The target is the Na+-translocating membrane potential-generating system MpsC domain-containing protein from Tissierellia bacterium.

Target sequence: MKRREREKYKARKIIDELTGYLLRNNIKKLSIYLEIEEDRINISLWGQLTCTIPDLEDVIKLMNAKRVPEMEEYYEHLLGSGINANDMNLLGAMVDEASYELKEDRLEVRVTRFI

Starting minibinder sequence: SSPLFQAVKAEVQREMREEVDGIVAHPPPKYDERLAEFKKEMLERIENADYSELEEVVEKEEDPNSLAVQKEKRRTRLRMAVVLKKLLYKVVTQ

Computed backbone of the complex, before any changes:
């Protein structure tokens, strides 16, 4: 019971961080897809870029680096403190896989969290 | 390198060191020794990282609070966040 609710909470936090990132980079017409399966959470976001996002590759690399699930809650405490205002660390702590596709000005980002 | 760049570099390094300290502040008992190793290694990497791109932007802008400098500080932090995540995984799973 608590585990299922915790994973829903994680999904909302991932969406919040990703939308915040994309909106900060002035994406338009943002669409969000969320799918919670037995063993994973799949999230896709897509929209229209108004300019390039120079650090997108690094954000994707961060999300693709292997995470230590047991350390996830320590990252959550850091982000809540405001001392380490790097909003991408939470994504790195909560996401297992990420990819993107860019066709002209249309960007799609896909992320997966394994449960 | 310029005093302005050295000040900006020191600020970024301080922020990264604070992040490392936060991660190891209350370790799960299972990982006590491994997180000490992680901290030592991570601090060395923060000290010895490549700050040349940050230096280039800071020297060009001459304003530590410019948007360009803030963006490059963030990119520096992102590159080191990848390093941190990989090292943490390696140290915890060995």
């Amino acid at each position: 019971m608590k585990r299922r609710e915790r994973e829903k909470y994680k999904a909302r936090k991932i969406i919040d961080e990703l939308t915040g990132y994309l909106l900060r980079n002035n994406i338009k017409k943002l669409s969000i897809y969320l799918e919670i399966e037995e063993d994973r959470i799949n999230i896709s976001l897509w929209g229209q870029l108004t300019c390039t996002i120079p650090d997108l590759e690094d954000v994707i690399k961060l999300m693709n680096a292997k995470r230590v699930p047991e350390m996830e809650e320590y990252y959550e405490h850091l982000l809540g403190s405001g001392i380490n205002a790097n909003d991408m660390n939470l994504l790195g702590a909560m996401v297992d896989e990420a990819s993107y596709e860019l066709k002209e000005d249309r960007l799609e980002v896909r992320v997966t969290r394994f449960i | 390198s310029s005093p302005l760049f050295q000040a900006v570099k020191a600020e970024v390094q301080r922020e990264m060191r604070e992040e490392v300290d936060g991660i190891v502040a209350h370790p799960p008992p299972k990982y006590d020794e491994r997180l000490a190793e992680f901290k030592k290694e991570m601090l060395e990497r923060i000290e010895n990282a490549d700050y040349s791109e940050l230096e280039e932007v800071v020297e060009k802008e001459e304003d530590p609070n410019s948007l360009a400098v803030q963006k490059e500080k963030r990119r520096t932090r992102l590159r080191m966040a990848v390093v941190l995540k990989k090292l943490l995984y390696k140290v915890v799973t060995q």

All structures and binding outcomes here are computed, and none comes from an experiment.

## Mutant 1: position 84

Arginine in place of Leu84, in the binder's helix 4, gives a better predicted binder. Leucine only grazes the target's Tyr75, whereas arginine hydrogen-bonds to the target's Asn89. A long polar side chain seems to reach a partner that leucine cannot use. The binder's Leu78 and Lys85 also settle against the target's Leu62. This mutant becomes the baseline.

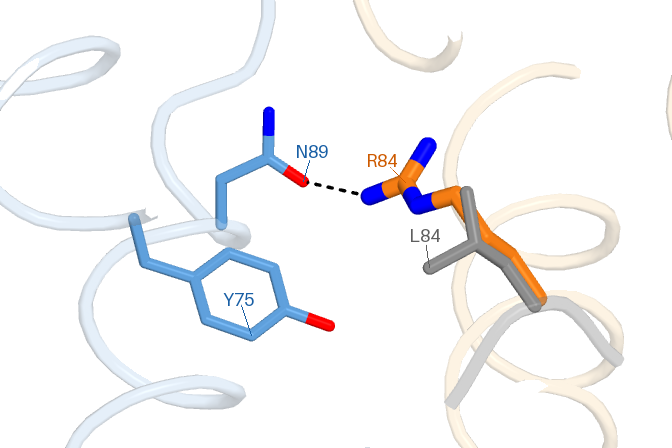
Arginine (orange) in place of the binder's Leu84 (gray), with the target's Tyr75 and Asn89 in blue. In every panel, a dashed line is a polar contact in that particular model; the text counts only contacts that most of the models share.

## Mutant 2: position 21

With alanine in place of Asp21, in binder helix 1, predicted affinity is essentially unchanged. Neither residue keeps a steady contact with the target, which probably explains why removing the charge matters so little. The baseline keeps aspartate.

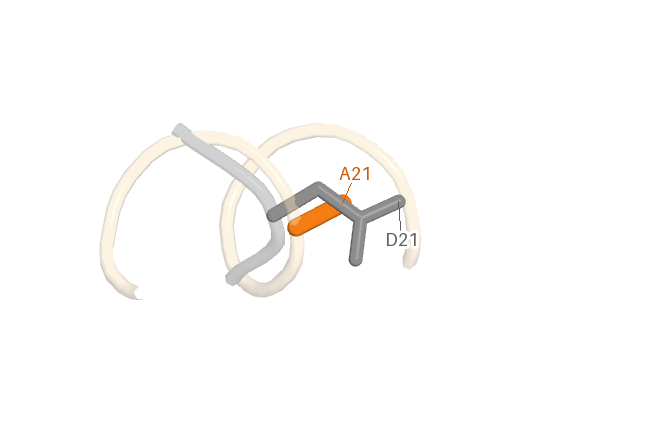
Alanine in place of the binder's Asp21, with no target residue near enough to draw.

## Mutant 3: position 86

Arginine in place of Lys86, in helix 4, is expected to enhance affinity. Lysine rests against the target's Ala65, while arginine only brushes Ala65 and Lys61. Elsewhere, the binder's Leu88 gains contact with the target's Met71, but its Glu19 loses a hydrogen bond to the target's Asn89 and its Leu78 slips off the target's Leu62. These mixed changes do not clearly explain the gain. Arg86 joins Arg84 in the baseline.

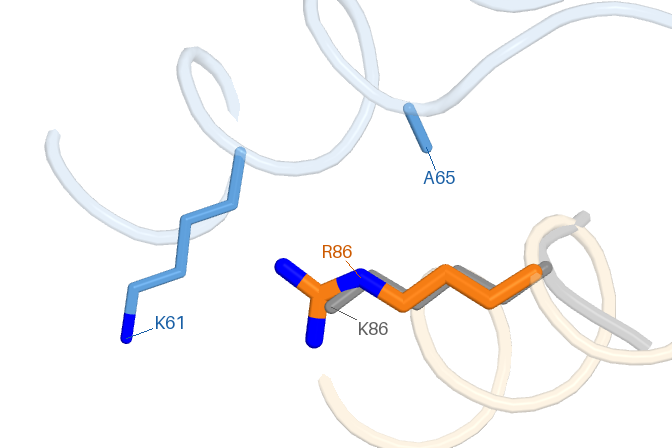
Arginine in place of the binder's Lys86, beside the target's Lys61 and Ala65.

## Mutant 4: position 19

Serine in place of Glu19, in helix 1, leaves the modelled interaction about as strong as before. Glutamate lies near the target's Asp87, a like charge, while serine makes only glancing contact with the target's Tyr74 and Asn84. Any relief from repulsion may be offset by the binder's Lys85 losing its packing against the target's Gly92. Glu19 stays.

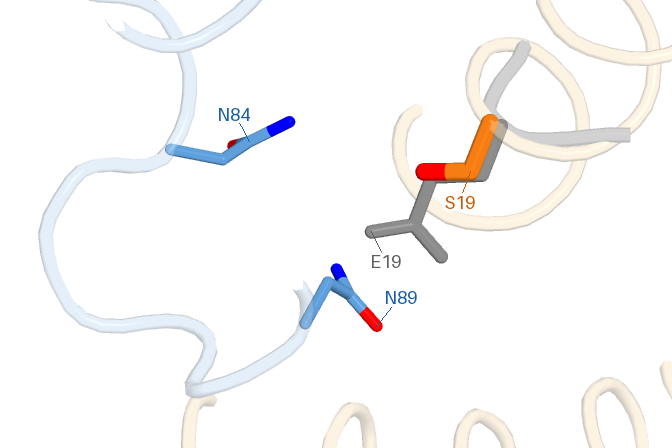
Serine in place of the binder's Glu19, with the target's Asn84 and Asn89.

## Mutant 5: position 81

Glutamine in place of Ala81, in helix 4, is computed to be highly unfavorable. Alanine lightly touches the target's Leu62 and Asn89, and with glutamine the binder cannot be placed reliably on the target. The helix may lie too close here to admit a longer side chain. The baseline retains alanine.

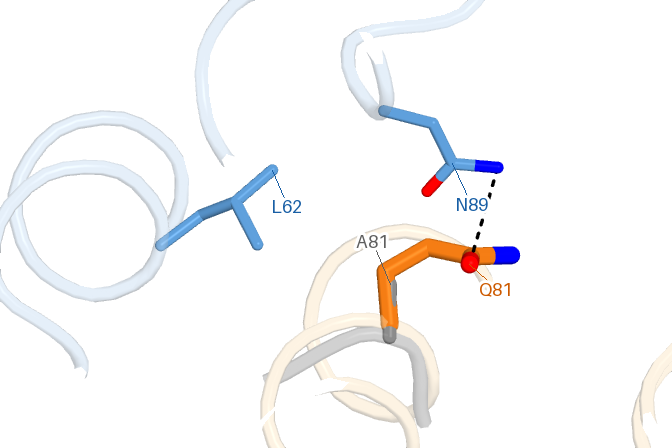
Glutamine in place of the binder's Ala81, near the target's Leu62 and Asn89.

## Mutant 6: position 79

The mutant with serine in place of Arg79, in helix 4, is a poorer predicted binder. Arginine just reaches the target's Asp58, while serine has no lasting target contact. Opposite charges can attract without close packing, so the lost charge may be the cost. The binder's Glu19 moves away from the target's Asp87, but that does not compensate, and the substitution is dropped.

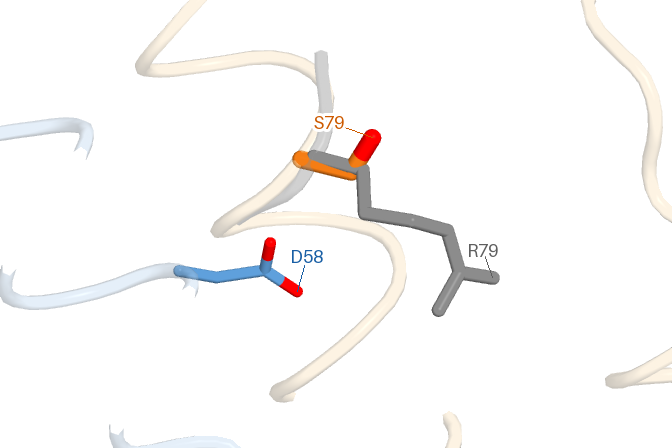
Serine in place of the binder's Arg79, with the target's Asp58.

## Mutant 7: position 82

Isoleucine in place of Val82, in helix 4, is computed to be roughly neutral. It keeps valine's contacts with the target's Lys61 and Leu62 and extends to Asp58. Nearby gains include a hydrogen bond from the binder's Lys85 to the backbone of the target's Met63, but the binder's His26 stops resting on the target's Tyr74. The site appears to accept either branched hydrophobic residue, and valine remains.

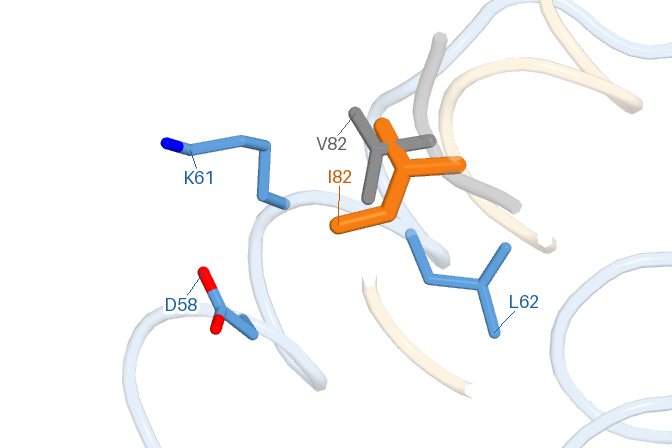
Isoleucine in place of the binder's Val82, with the target's Asp58, Lys61 and Leu62.

## Mutant 8: position 79

With tyrosine in place of Arg79, the modelled interaction gets weaker. The light contact with the target's Asp58 disappears, the ring finds no steady partner, and the binder's Arg75 comes off the target's Asp55. Bulk is apparently no substitute for a positive charge beside this acidic patch. The baseline is unchanged.

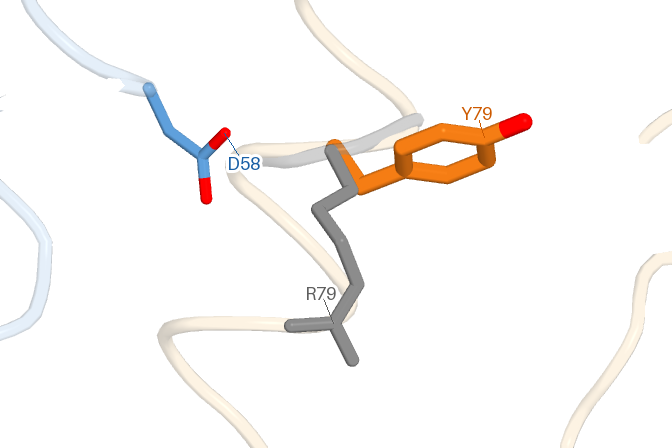
Tyrosine in place of the binder's Arg79, with the target's Asp58.

## Mutant 9: position 84

Leucine in place of Arg84, a return to the starting residue, is expected to reduce affinity sharply. The hydrogen bond to the target's Asn89 gives way to a faint contact with its Tyr75. The binder's Glu19 bonds to Asn89 instead, and its Arg77 and Ala81 gain packing, without making up the loss. Arginine is therefore favored with either lysine or arginine at binder position 86, and it stays.

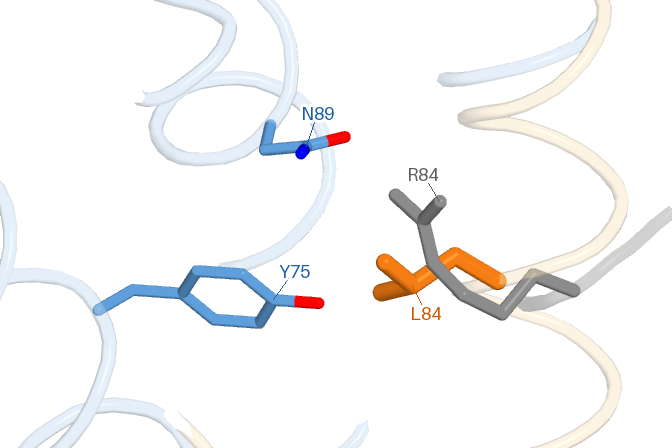
Leucine in place of the binder's Arg84, with the target's Tyr75 and Asn89.

## Mutant 10: position 74

Glutamine in place of Arg74, in helix 4, is computed to be unfavorable. Arginine lies against the target's Asn86, which the shorter glutamine hardly reaches. Both length and charge may count, since the target's neighboring Asp87 is acidic. The binder's Tyr31 gains a hydrogen bond and packing with the target's Glu70, to no net benefit. Arg74 is kept.

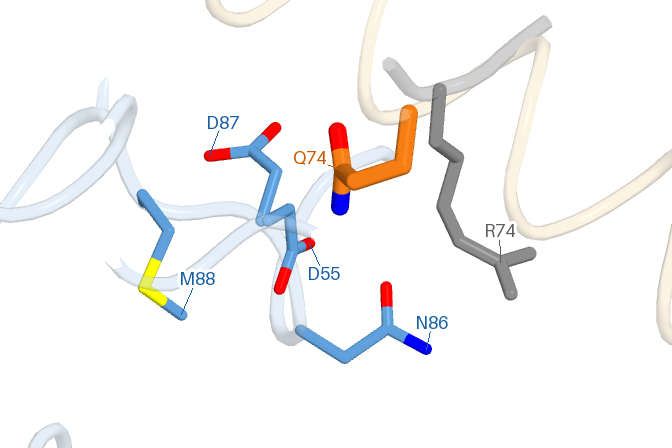
Glutamine in place of the binder's Arg74, with the target's Asp55, Asn86, Asp87 and Met88.

## Mutant 11: position 79

Isoleucine in place of Arg79 makes a poorer predicted binder. Like arginine, it skims the target's Asp58. The binder's Glu19 and Arg77 gain contacts, while its His26 and Arg75 lose packing against the target's Tyr74 and Asp55, respectively. Small, aromatic and aliphatic replacements all fall short here, which points to the charge they all lack. The baseline keeps arginine.

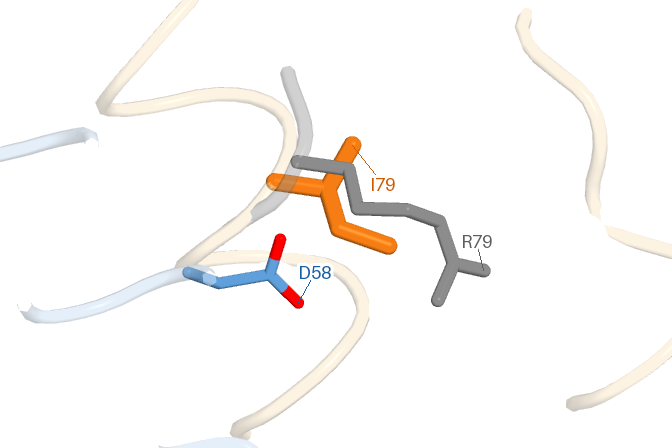
Isoleucine in place of the binder's Arg79, with the target's Asp58.

## Mutant 12: position 89

The modelled interaction gets much weaker with glutamate in place of Tyr89, late in helix 4. Tyrosine lies across the target's Lys66 and Val68, whereas the mutant has no dependable bound arrangement. Although glutamate could in principle pair with lysine, this loop seems to need the ring's broad nonpolar surface. The substitution is discarded.

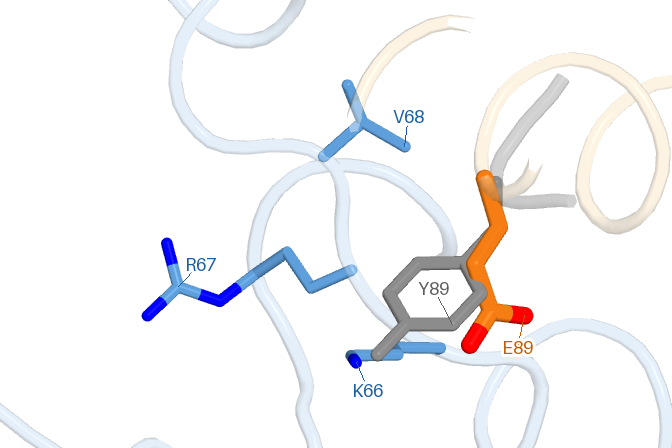
Glutamate in place of the binder's Tyr89, with the target's Lys66, Arg67 and Val68.

## Mutant 13: position 28

Alanine in place of Pro28, in the loop after helix 1, is expected to reduce affinity greatly. Proline has only marginal contact with the target's Met71, while alanine sits against the target's Tyr74 and forms a backbone hydrogen bond with it. These contacts do not explain the loss; perhaps proline's rigid ring holds the loop in a useful shape. Proline stays.

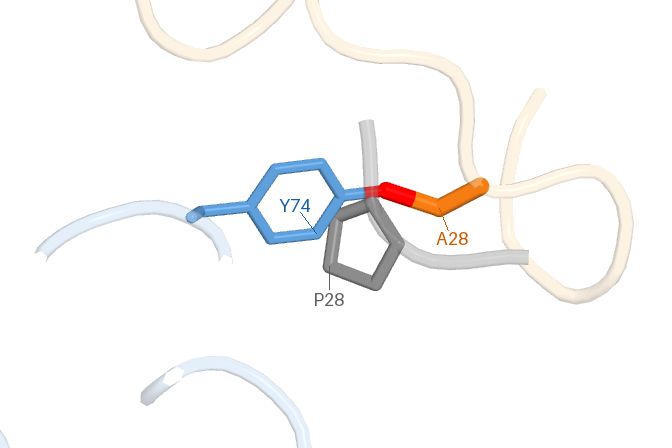
Alanine in place of the binder's Pro28, beside the target's Tyr74, with the old binder laid onto the new pose.

## Mutant 14: position 75

Methionine in place of Arg75, in helix 4, weakens the modelled interaction. Both side chains lie against the target's Asp55, but only arginine complements its charge, which is the likely difference. The binder's Glu19 and Tyr31 gain hydrogen bonds, while its His26 loses packing with the target's Tyr74. The baseline retains Arg75.

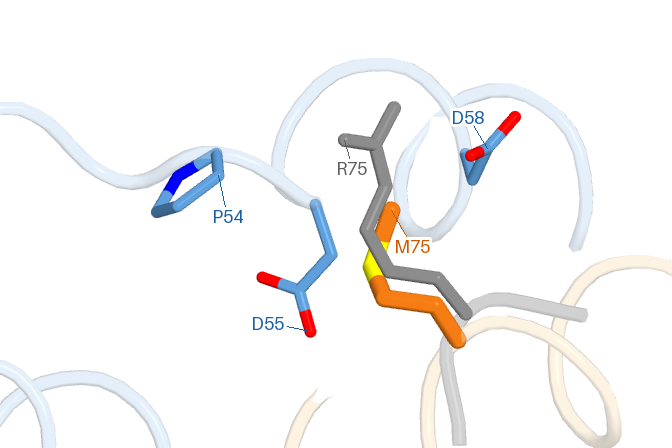
Methionine in place of the binder's Arg75, with the target's Pro54, Asp55 and Asp58.

## Mutant 15: position 27

Methionine in place of Pro27, in the loop after helix 1, is computed to be favorable. Proline has no steady target contact, whereas methionine lightly meets the target's Val68, Glu70 and Met71. The binder's His26 and Arg75 also gain hydrogen bonds to the backbone of the target's Glu70 and Pro54, respectively. A flexible, nonpolar side chain may let the loop fit more closely. Met27 is carried into the baseline.

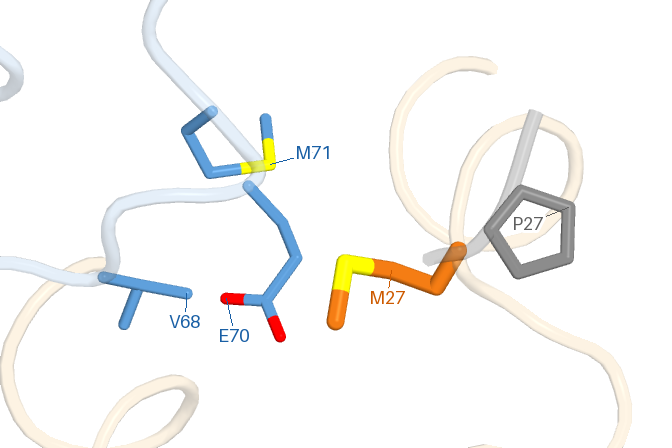
Methionine in place of the binder's Pro27, with the target's Val68, Glu70 and Met71.

## Mutant 16: position 23

With methionine in place of Ile23, in helix 1, the design is a poorer predicted binder. Isoleucine contacts the target's Met71, and methionine spreads to the target's Tyr74 and Tyr75 as well. However, the binder's Arg75 loses its hydrogen bond to the target's Pro54 backbone, so the longer side chain may shift how the binder sits. Isoleucine is retained.

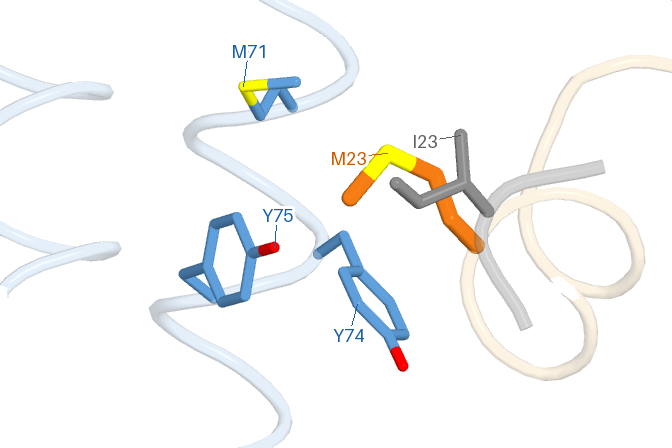
Methionine in place of the binder's Ile23, with the target's Met71, Tyr74 and Tyr75.

## Mutant 17: position 88

Lysine in place of Leu88, in helix 4, is expected to reduce affinity severely. Leucine nestles against the target's Val68 and Met71, and with lysine no trustworthy complex emerges. Burying a charge against these hydrophobic residues would be costly, which probably accounts for the result. The baseline keeps leucine.

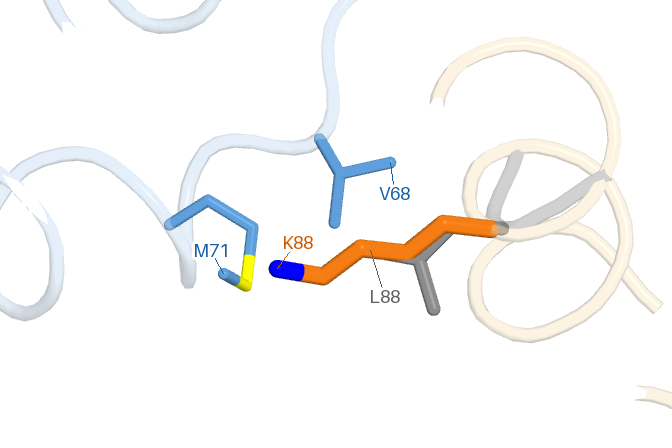
Lysine in place of the binder's Leu88, near the target's Val68 and Met71, with the mutant laid onto the earlier design's pose.

## Mutant 18: position 81

Proline in place of Ala81 yields a far poorer predicted binder. Alanine's slight contacts with the target's Leu62 and Asn89 give way to an uncertain placement of the whole binder. Proline lacks a backbone amide hydrogen and probably distorts helix 4. Together with the glutamine mutant, this suggests a need for a residue that is both small and helix-compatible. Ala81 stays.

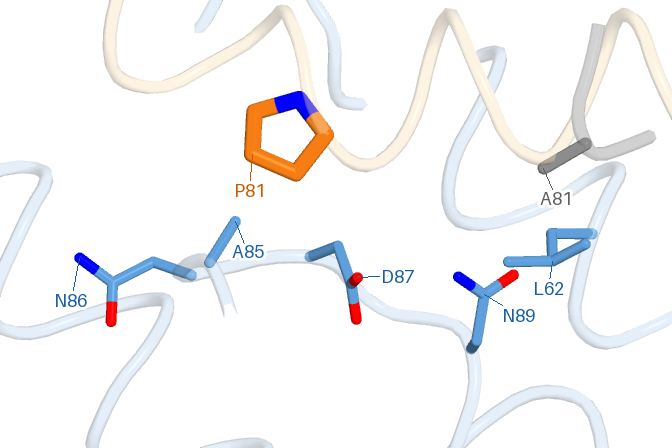
Proline in place of the binder's Ala81, near the target's Leu62, Ala85, Asn86, Asp87 and Asn89, with the mutant laid onto the earlier design's pose.

## What the predictions favor

The best design overall is mutant 15, which carries Met27, Arg84 and Arg86. It is a far better predicted binder than the starting design, and its interface is modelled with confidence.

Final sequence: SSPLFQAVKAEVQREMREEVDGIVAHMPPKYDERLAEFKKEMLERIENADYSELEEVVEKEEDPNSLAVQKEKRRTRLRMAVVRKRLLYKVVTQ

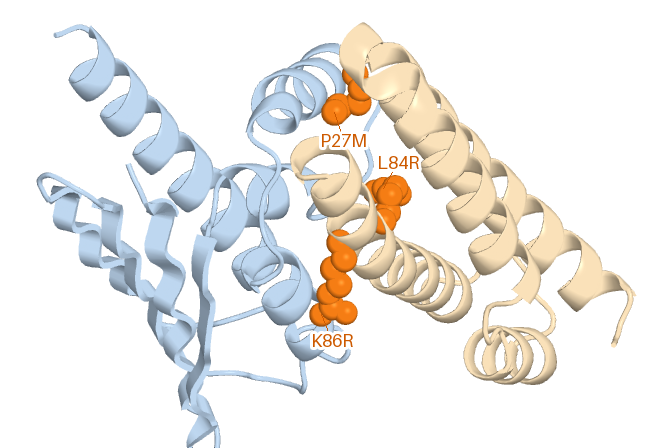
The final complex, with the target pale blue, the binder pale orange and the side chains that differ from the start as orange spheres.

Binder helix 4 carries most of the modelled interface. The predictions favor arginine at positions 74, 75 and 79, near the target's Asn86, Asp55 and Asp58, respectively. Arginine is also preferred at 84, where it hydrogen-bonds to the target's Asn89, and at 86, for less clear reasons. The binder's Lys85 bonds to the backbone of the target's Leu62, Ala65 and Gly92, though no mutant tests it.

Nonpolar contacts supply much of the rest. The binder's Leu78, also untested, and valine or isoleucine at 82 cover the area around the target's Leu62. Its Leu88, Tyr89 and untested Val92 gather around the target's Val68. In helix 1 and the following loop, the predictions favor Ile23 against the target's Met71, a flexible methionine at 27 and proline at 28. Positions 19 and 21 tolerate the small residues tried.

The changes to avoid are a larger or helix-breaking residue at 81, a charged residue at 88 or 89, removal of Pro28, and loss of the positive charge at 74, 75, 79 or 84. Added contacts alone, as with methionine at 23, do not ensure higher predicted affinity.